# Editing a minibinder against an ASCH domain protein

The target is an ASCH domain-containing protein from Alphaproteobacteria, or possibly one domain of it. Its binding site is a surface of strands bordered by loops, mixing hydrophobic and charged side chains.

Target sequence: MVAYNFKPRFVEPIALGAKAQTIRAHRGITNQGRHARPGEPLQLYTGMRTRHCKLIGRTTCESVDRIVLTLPSLAQRPSVILTNSAGTVIEDTDDPGKLDAFARRDGFRDFDDMAAFWRAEHPDVWVFSGVVIRWPPFQNLDALDPARAA

Starting minibinder, 72 residues: SFPRSRYASPREAFRNYPELDEATRRGLIRPFRRLARERGVEAELERALDRSPEAGAAAMRRLYDRAEAEAQ

The two are predicted to dock like this:
């Protein structure tokens, strides 16, 4: 079982099924801190390690793919490459429309929104190499109800 | 042993390139294939990548340095 924390902005898209993935940095293989594997239970939270901790939902890891995300730079267009566990490239694009679509699947308005978020969270990043953890879309409307969250 | 997730610059990525796994290398090579094609040197880049990780990193660094100088 693996728990993942989300910024408040992602609660609604996760709880409505619009966001069914998360991009995370590589982790070591230890008794703690490893990423989920396909078939493992997931717990999705907001406000972890705070008094405002709230469960967004429980689901199951469907896939873990490798991602290399390149942010805009002086001489380089941004890009996304996804590689599955078998080593097959399943997405490889620097097309603005496809980058916008990828960003929307990750819960952003478009790629510019995603890049701004990434730069704010990681001020010194040009290239990010990590994983995309995906789960089947689900709905949990109770996670959006302030009366039940309180 | 697991790959590093964040690179602040292309030169930092090139320094580490020979030690990276194939998936991370593939992602780092992609923008340089486009840049090499635009400059008519794609065959040079592909030969260097085929020769060794070190040769590939050196070729990408040369390409990046030229592009950076042109943008100044």
């Amino acid at each position: 079982m693996v728990a993942y924390n989300f910024k408040p902005r992602f609660v609604e898209p996760i709880a409505l099924g619009a966001k069914a993935q998360t991009i995370r940095a590589h982790r070591g293989i230890t008794n703690q801190g490893r990423h989920a594997r396909p078939g493992e239970p997931l717990q999705l939270y907001t406000g972890m390690r705070t008094r405002h901790c709230k469960l967004i939902g429980r689901t199951t890891c469907e896939s873990v793919d490798r991602i290399v995300l390149t942010l805009p730079s002086l001489a380089q267009r941004p890009s996304v490459i996804l590689t599955n566990s078998a080593g097959t490239v399943i997405e490889d694009t620097d097309d603005p429309g496809k980058l916008d679509a990828f960003a929307r699947r990750d819960g952003f308005r478009d790629f510019d929104d995603m890049a701004a978020f990434w730069r704010a969270e990681h001020p010194d990043v040009w290239v990010f190499s990590g994983v995309v953890i995906r789960w089947p879309p689900f709905q949990n409307l109770d996670a959006l109800d302030p009366a039940r969250a309180a | 042993s697991f790959p590093r997730s964040r690179y602040a610059s292309p030169r930092e990525a090139f320094r580490n390139y020979p030690e990276l796994d194939e998936a991370t290398r593939r992602g780092l090579i992609r923008p340089f294939r486009r840049l090499a094609r635009e400059r008519g040197v794609e065959a040079e880049l592909e030969r260097a990548l085929d020769r060794s990780p070190e040769a590939g990193a050196a070729a990408m660094r040369r390409l990046y340095d030229r592009a950076e100088a042109e943008a100044q």

The binder's N-terminal loop initially lies along target Trp126 to Ser129, while its second helix reaches target Arg66, Gln76, Arg77, Ile81, Asp92 and Asp94. All structures and outcomes here are computed predictions, with no binding measurements behind them.

Each step edits the best design so far, called the reference, and is compared with it. Edits carry forward only when they rank better. Residues belong to the binder unless marked as the target's.

## Step 1: Asp21Glu

Asp21Glu ranks worse. Asp21, in the loop before helix 2, forms a salt bridge with target Arg66, whereas the variant cannot be placed reliably on the target. Glutamate keeps the charge and adds a methylene, so reach may matter here.

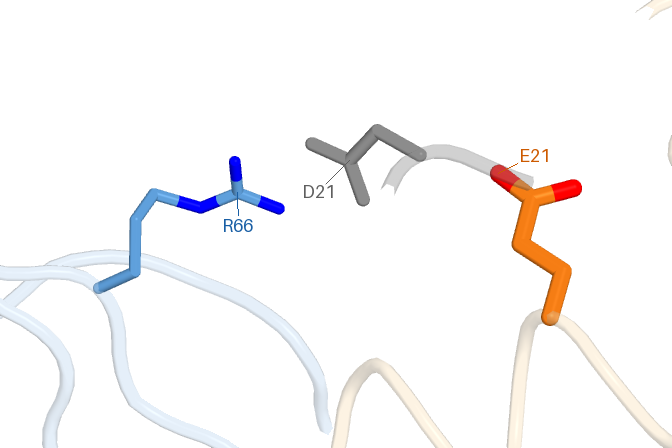
Asp21Glu overlaid on the reference pose near target Arg66, with the old side chain gray, the new one orange and the target blue. These views use one predicted model apiece and draw its polar contacts as dashes; the text follows the consensus of the predictions, so the two can differ.

## Step 2: Arg34Asp

With Arg34Asp, the design ranks about the same. Arg34, on helix 2, pairs with target Asp94 but lies against the positive target Arg77. Aspartate sits near target Asp94 instead, apparently exchanging one repulsion for another.

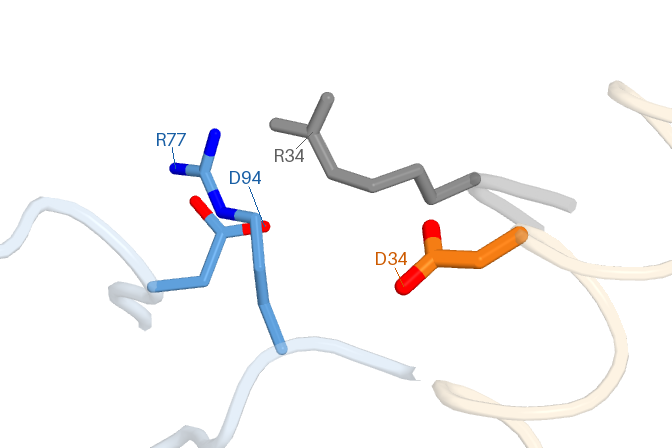
Arg34Asp with target Arg77 and Asp94.

## Step 3: Arg6Ser/Ala23Val/Arg30Lys

Arg6Ser/Ala23Val/Arg30Lys ranks better and becomes the reference. In the N-terminal loop, Ser6 gives up arginine's hydrogen bond to target His122 and most of its packing. On helix 2, Val23 keeps contact with target Thr83 and adds target Arg66. Lys30 retains the salt bridge to target Asp92, loses the one to target Asp94 and reaches target Ser79. Because the edits arrive together, none can take the credit alone.

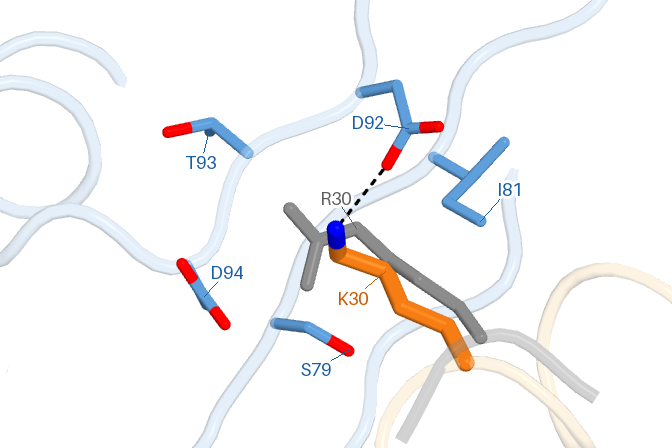
Arg30Lys among target Ser79, Ile81, Asp92, Thr93 and Asp94.

## Step 4: Gly27Glu

Gly27Glu leaves the ranking essentially unchanged. Gly27, on helix 2, only grazes the target, while glutamate forms a salt bridge with target Arg66 and a hydrogen bond with target Ser129. However, the binder shifts and Asp21 loses its own bridge to that arginine, so gains and losses may cancel.

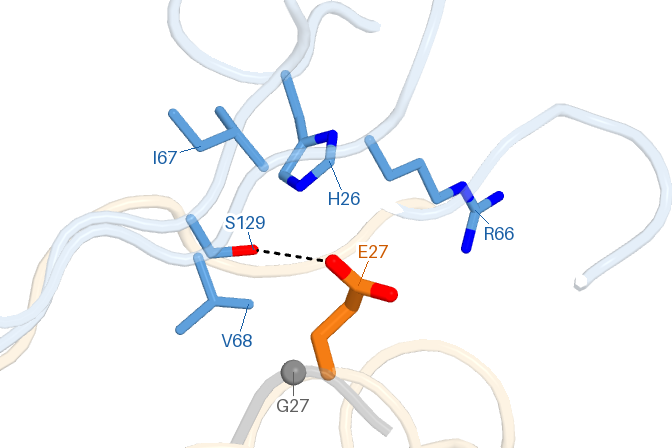
Gly27Glu near target Arg66, Val68 and Ser129, with the old binder overlaid on the new pose.

## Step 5: Glu68Val

Glu68Val ranks roughly level with the reference. Either side chain at this helix 4 position merely brushes target Leu74, probably too lightly for its chemistry to matter.

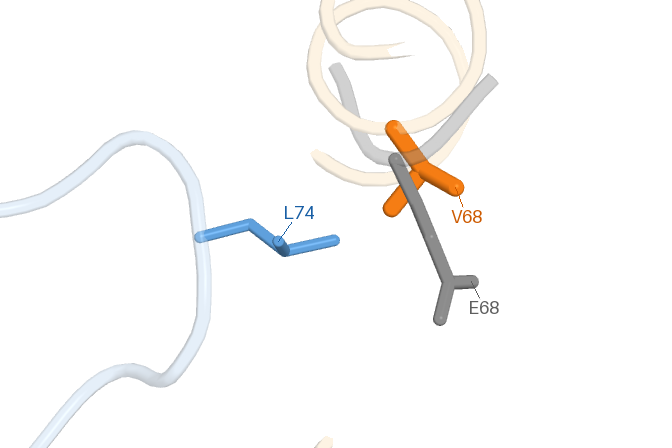
Glu68Val beside target Leu74.

## Step 6: Arg26Tyr

The Arg26Tyr variant ranks worse. Both side chains rest against target Ile81 and Val89 from helix 2, and tyrosine adds a hydrogen bond to target Asp92. Nearby Lys30 loses contact with target Thr93 and Asp94, which may outweigh the new bond.

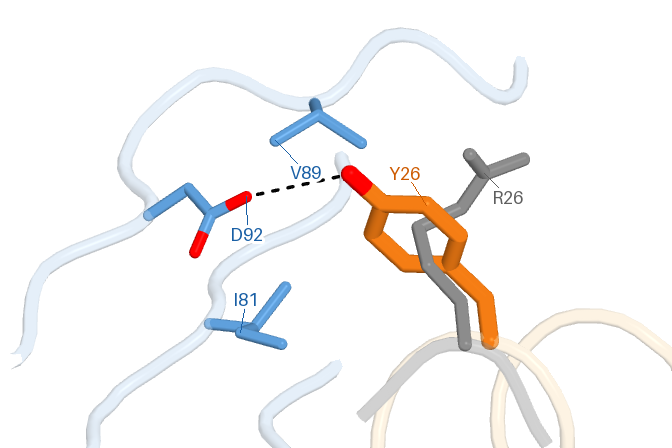
Arg26Tyr with target Ile81, Val89 and Asp92.

## Step 7: Arg34Asp

Made on the step 3 reference, Arg34Asp ranks better and is kept. Arginine's bridge to target Asp94 goes, but this time aspartate pairs with target Arg77 and touches target Gln76, turning a repulsion into an attraction. Arg26 also gains a salt bridge to target Asp92, and the Gly27 backbone a hydrogen bond to target Thr70, although Thr24 loses its bond to target Ser129. The contrast with step 2 suggests that a charge reversal pays only when the rest of the binder positions it suitably.

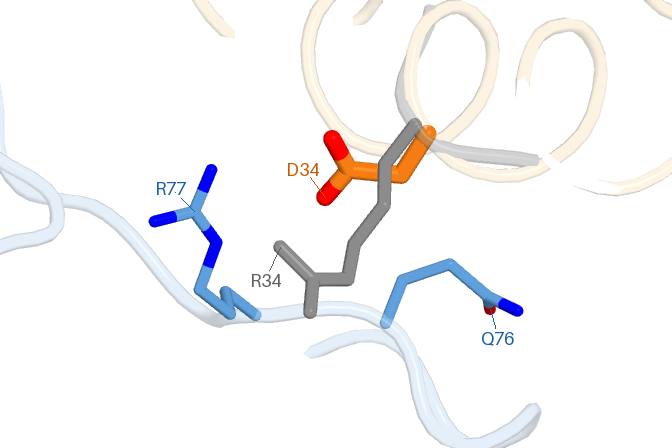
Arg34Asp near target Gln76 and Arg77, with the old binder overlaid on the new pose.

## Step 8: Leu35Ile

Leu35Ile ranks far better and joins the reference. Both isomers, on helix 2, lie against target Gln76, and elsewhere Tyr64 loses contact with target Leu74. Branching closer to the backbone may fit this spot more snugly, but the contacts do not explain so large a gain.

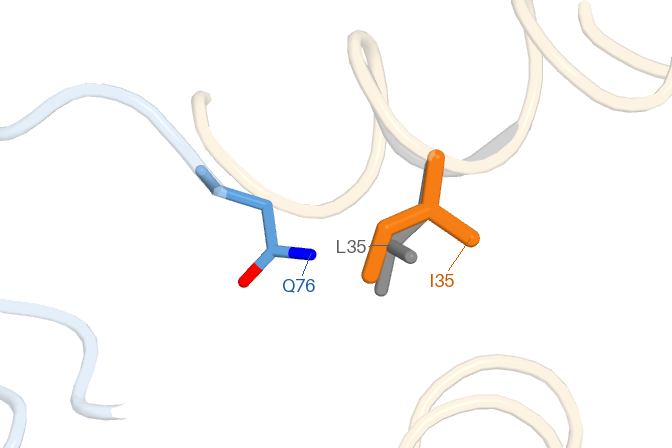
Leu35Ile beside target Gln76.

## Step 9: Ser6Phe

With Ser6Phe, the design ranks worse. In the current reference, Ser6 nestles against target Ala25 and Phe128 and hydrogen-bonds to the backbone of target His26 and Ser129. Phenylalanine keeps only the backbone-to-backbone bond with target Ser129. This niche seems to suit a small side chain with a hydroxyl.

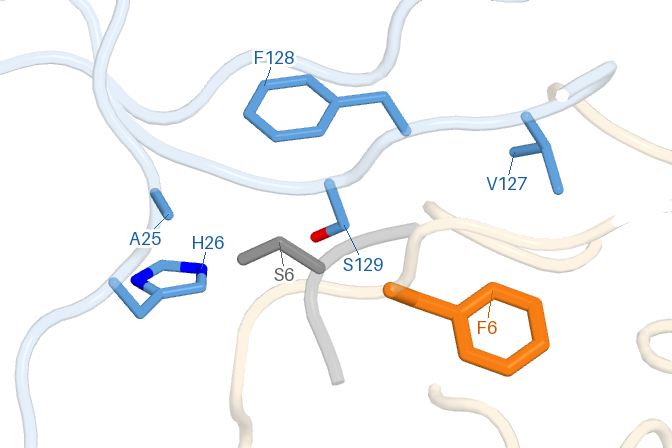
Ser6Phe among target Ala25, His26, Val127, Phe128 and Ser129.

## Step 10: Ser9Gln/Arg26Tyr/Ala67Phe

Ser9Gln/Arg26Tyr/Ala67Phe ranks far worse, and no dependable complex emerges. Loop residue Ser9 and helix 4 residue Ala67 hardly meet the target in the reference, whereas Arg26 pairs with target Asp92. Losing that charge may contribute, in keeping with step 6, but the effects cannot be separated.

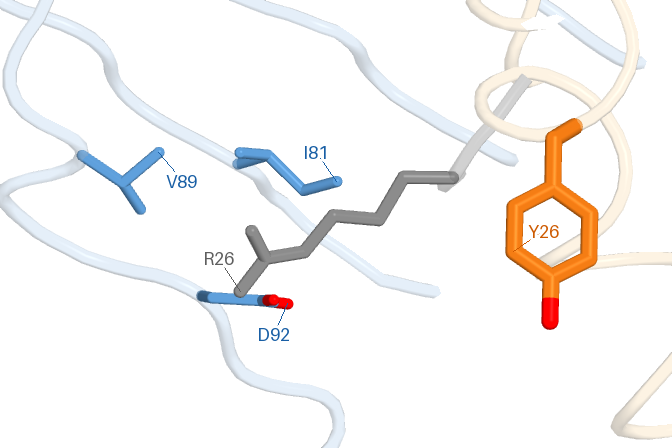
Arg26Tyr overlaid on the reference pose near target Ile81, Val89 and Asp92.

## Step 11: Pro31Ala

Pro31Ala ranks far worse. The proline ring, in helix 2, fits among target Thr70, Pro72, Gln76 and Trp126, while alanine only skims target Thr70. The binder shifts, breaking the links from Thr24 to target Arg66 and from Arg26 to target Asp92. The ring probably helps seat the whole helix.

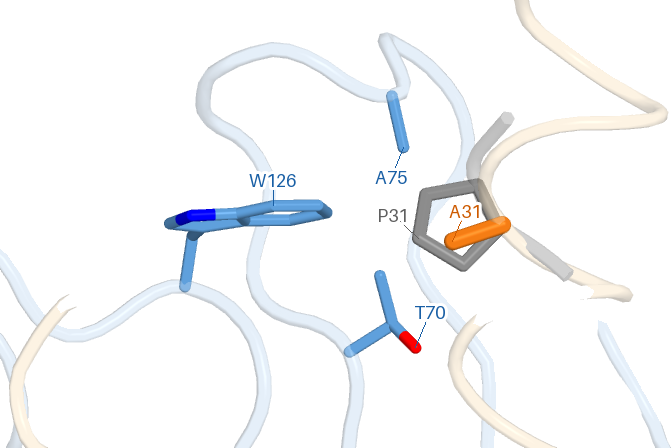
Pro31Ala near target Thr70, Ala75 and Trp126, with the old binder overlaid on the new pose.

## Step 12: Tyr7Leu/Ser9Arg/Asp34His

Together, Tyr7Leu/Ser9Arg/Asp34His rank far worse. Loop residue Tyr7 lies against target Ala25, His122, Val125 and Phe128, and leucine no longer reaches the alanine. Arg9 gains packing with target Asp124, but His34 lacks the salt bridge to target Arg77. Reduced loop packing and the lost charge pair could both contribute.

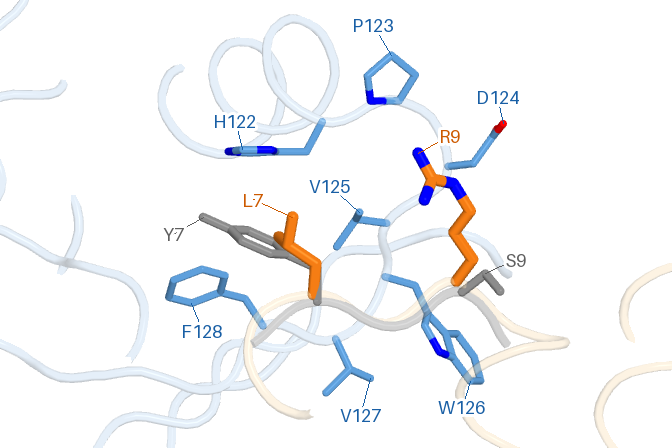
Tyr7Leu and Ser9Arg along target His122 to Phe128.

## Step 13: Tyr7Leu/Ser9His/Asp21Tyr

The Tyr7Leu/Ser9His/Asp21Tyr variant ranks far worse, and its placement is too uncertain to read contacts from. Besides changing the peripheral Ser9, it removes the aromatic ring beside target Phe128 and the charge facing target Arg66. Step 1 suggests that position 21 is sensitive, though its share here is unknown.

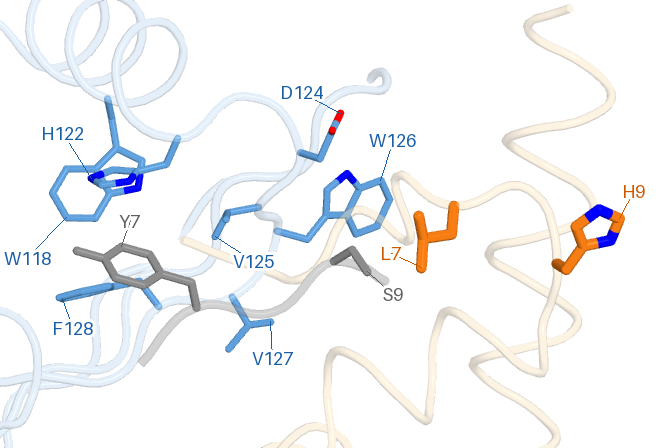
Tyr7Leu and Ser9His overlaid on the reference pose near target His122, Asp124, Trp126 and Phe128.

## Step 14: Pro31Ile

Pro31Ile ranks worse. Isoleucine touches the same target residues as proline, and Glu38 gains a hydrogen bond to target Gln76. However, Gly27 loses its backbone bond to target Thr70, and Lys30 leaves target Ser79. Taken with step 11, this suggests that bulk supplies only part of what proline's shape provides.

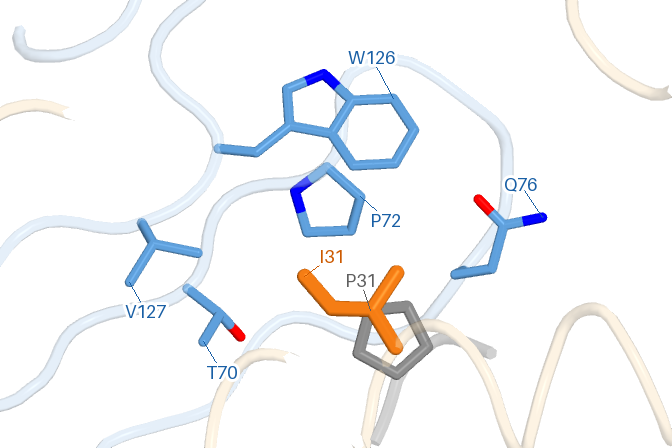
Pro31Ile among target Thr70, Pro72, Gln76, Trp126 and Val127.

## Step 15: Thr24Val

With Thr24Val, the design ranks far worse and has no convincing docked arrangement. Thr24, on helix 2, hydrogen-bonds to target Arg66. Valine has nearly the same shape with a methyl in place of the hydroxyl, which points to the hydroxyl as the important feature.

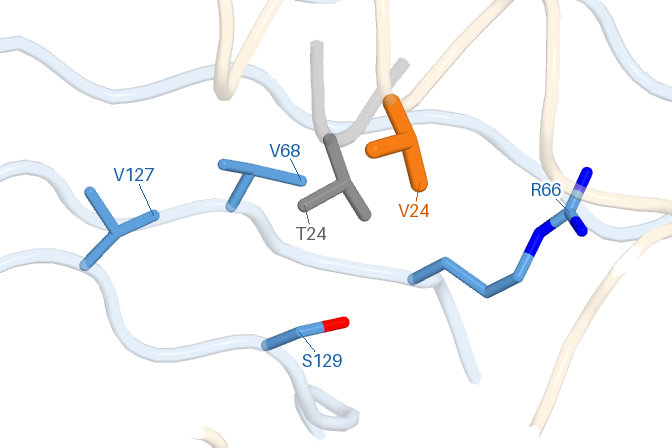
Thr24Val with target Arg66, Val68, Val127 and Ser129.

## Step 16: Leu28Phe

Leu28Phe ranks far worse. Either side chain contacts target Val127 from helix 2, but with phenylalanine, Val23 loses its packing against target Val68 and Ile81. The larger ring may lever the start of the helix away from the strands.

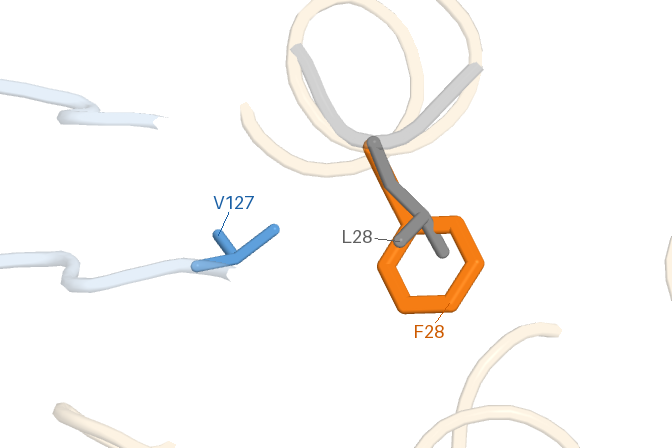
Leu28Phe beside target Val127.

## Step 17: Ile35Thr

The Ile35Thr variant ranks far worse. Threonine branches like isoleucine but is smaller and polar, and it scarcely reaches target Gln76. Other contacts rearrange, with Pro31 losing target Thr70 and Leu28 gaining target Trp126. Alongside step 8, this suggests that the position needs both early branching and hydrophobic bulk.

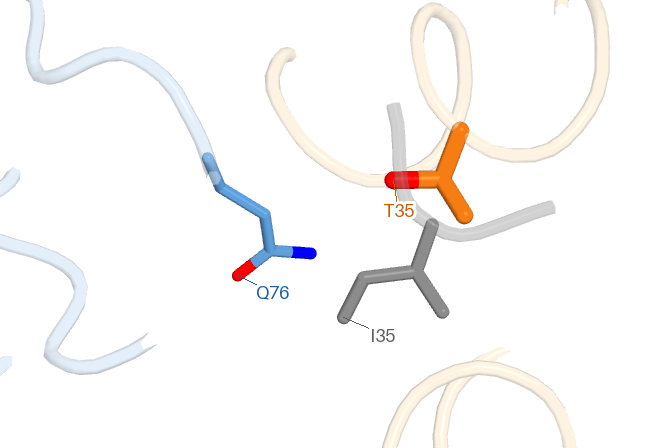
Ile35Thr beside target Gln76.

## Step 18: Pro10Tyr

Pro10Tyr ranks far worse. Pro10, in helix 1, rests on target Trp126, and tyrosine extends that contact to target Pro72 and Val127. Meanwhile Pro31 loses target Trp126, and Asp34 comes near the like-charged target Asp94. The tyrosine seems to win its contacts by disturbing helix 2.

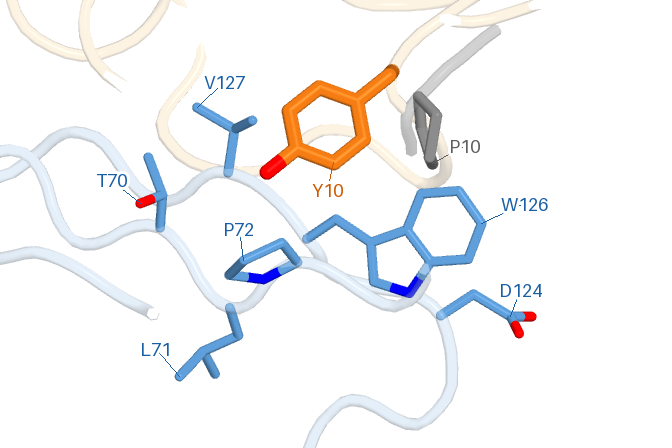
Pro10Tyr near target Pro72, Trp126 and Val127.

## Step 19: Tyr7Leu/Asp34Pro/Met60Phe

Tyr7Leu/Asp34Pro/Met60Phe ranks far worse and yields no trustworthy placement. It removes the Tyr7 ring and the charge paired with target Arg77, and the new proline could distort helix 2. Met60, on helix 4, has no consistent target contact. Tyr7Leu never appears alone, so its own cost remains unknown.

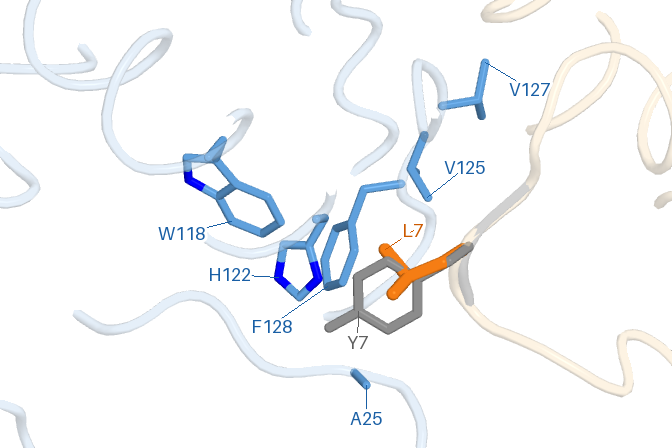
Tyr7Leu near target Ala25, His122, Val125 and Phe128.

## The resulting design

The best design is the step 8 reference, which carries Arg6Ser/Ala23Val/Arg30Lys/Arg34Asp/Leu35Ile. It ranks far better than the start, and its interface is predicted with confidence.

Final sequence: SFPRSSYASPREAFRNYPELDEVTRRGLIKPFRDIARERGVEAELERALDRSPEAGAAAMRRLYDRAEAEAQ

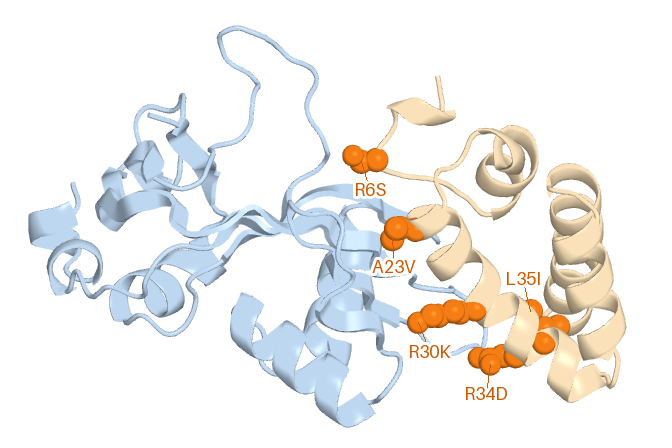
The final complex, with the target pale blue, the binder pale orange and side chains that differ from the start as orange spheres.

## What this target wants from a binder

The predictions favor a helix with closely fitted nonpolar side chains: Val23 against target Val68 and Ile81, Leu28 on target Val127, Pro31 among target Thr70, Pro72 and Trp126, and Ile35 against target Gln76. Pro10, Phe32 and Tyr64 also gather around target Trp126.

Around this patch, they favor complementary polar groups. Target Arg66 takes the short acid Asp21 and the hydroxyl of Thr24, target Asp92 takes the positive Arg26 and Lys30, and target Arg77 takes Asp34. In the N-terminal loop, the small Ser6 and the backbone of Ala8 hydrogen-bond to the target backbone, with the Tyr7 ring packed between them in sequence.

The predictions argue against large rings at positions 6, 10, 26 and 28, a longer acid at 21, losing the hydroxyl at 24, replacing Pro31, and a smaller polar residue at 35. Added contacts tend not to help when they displace existing ones.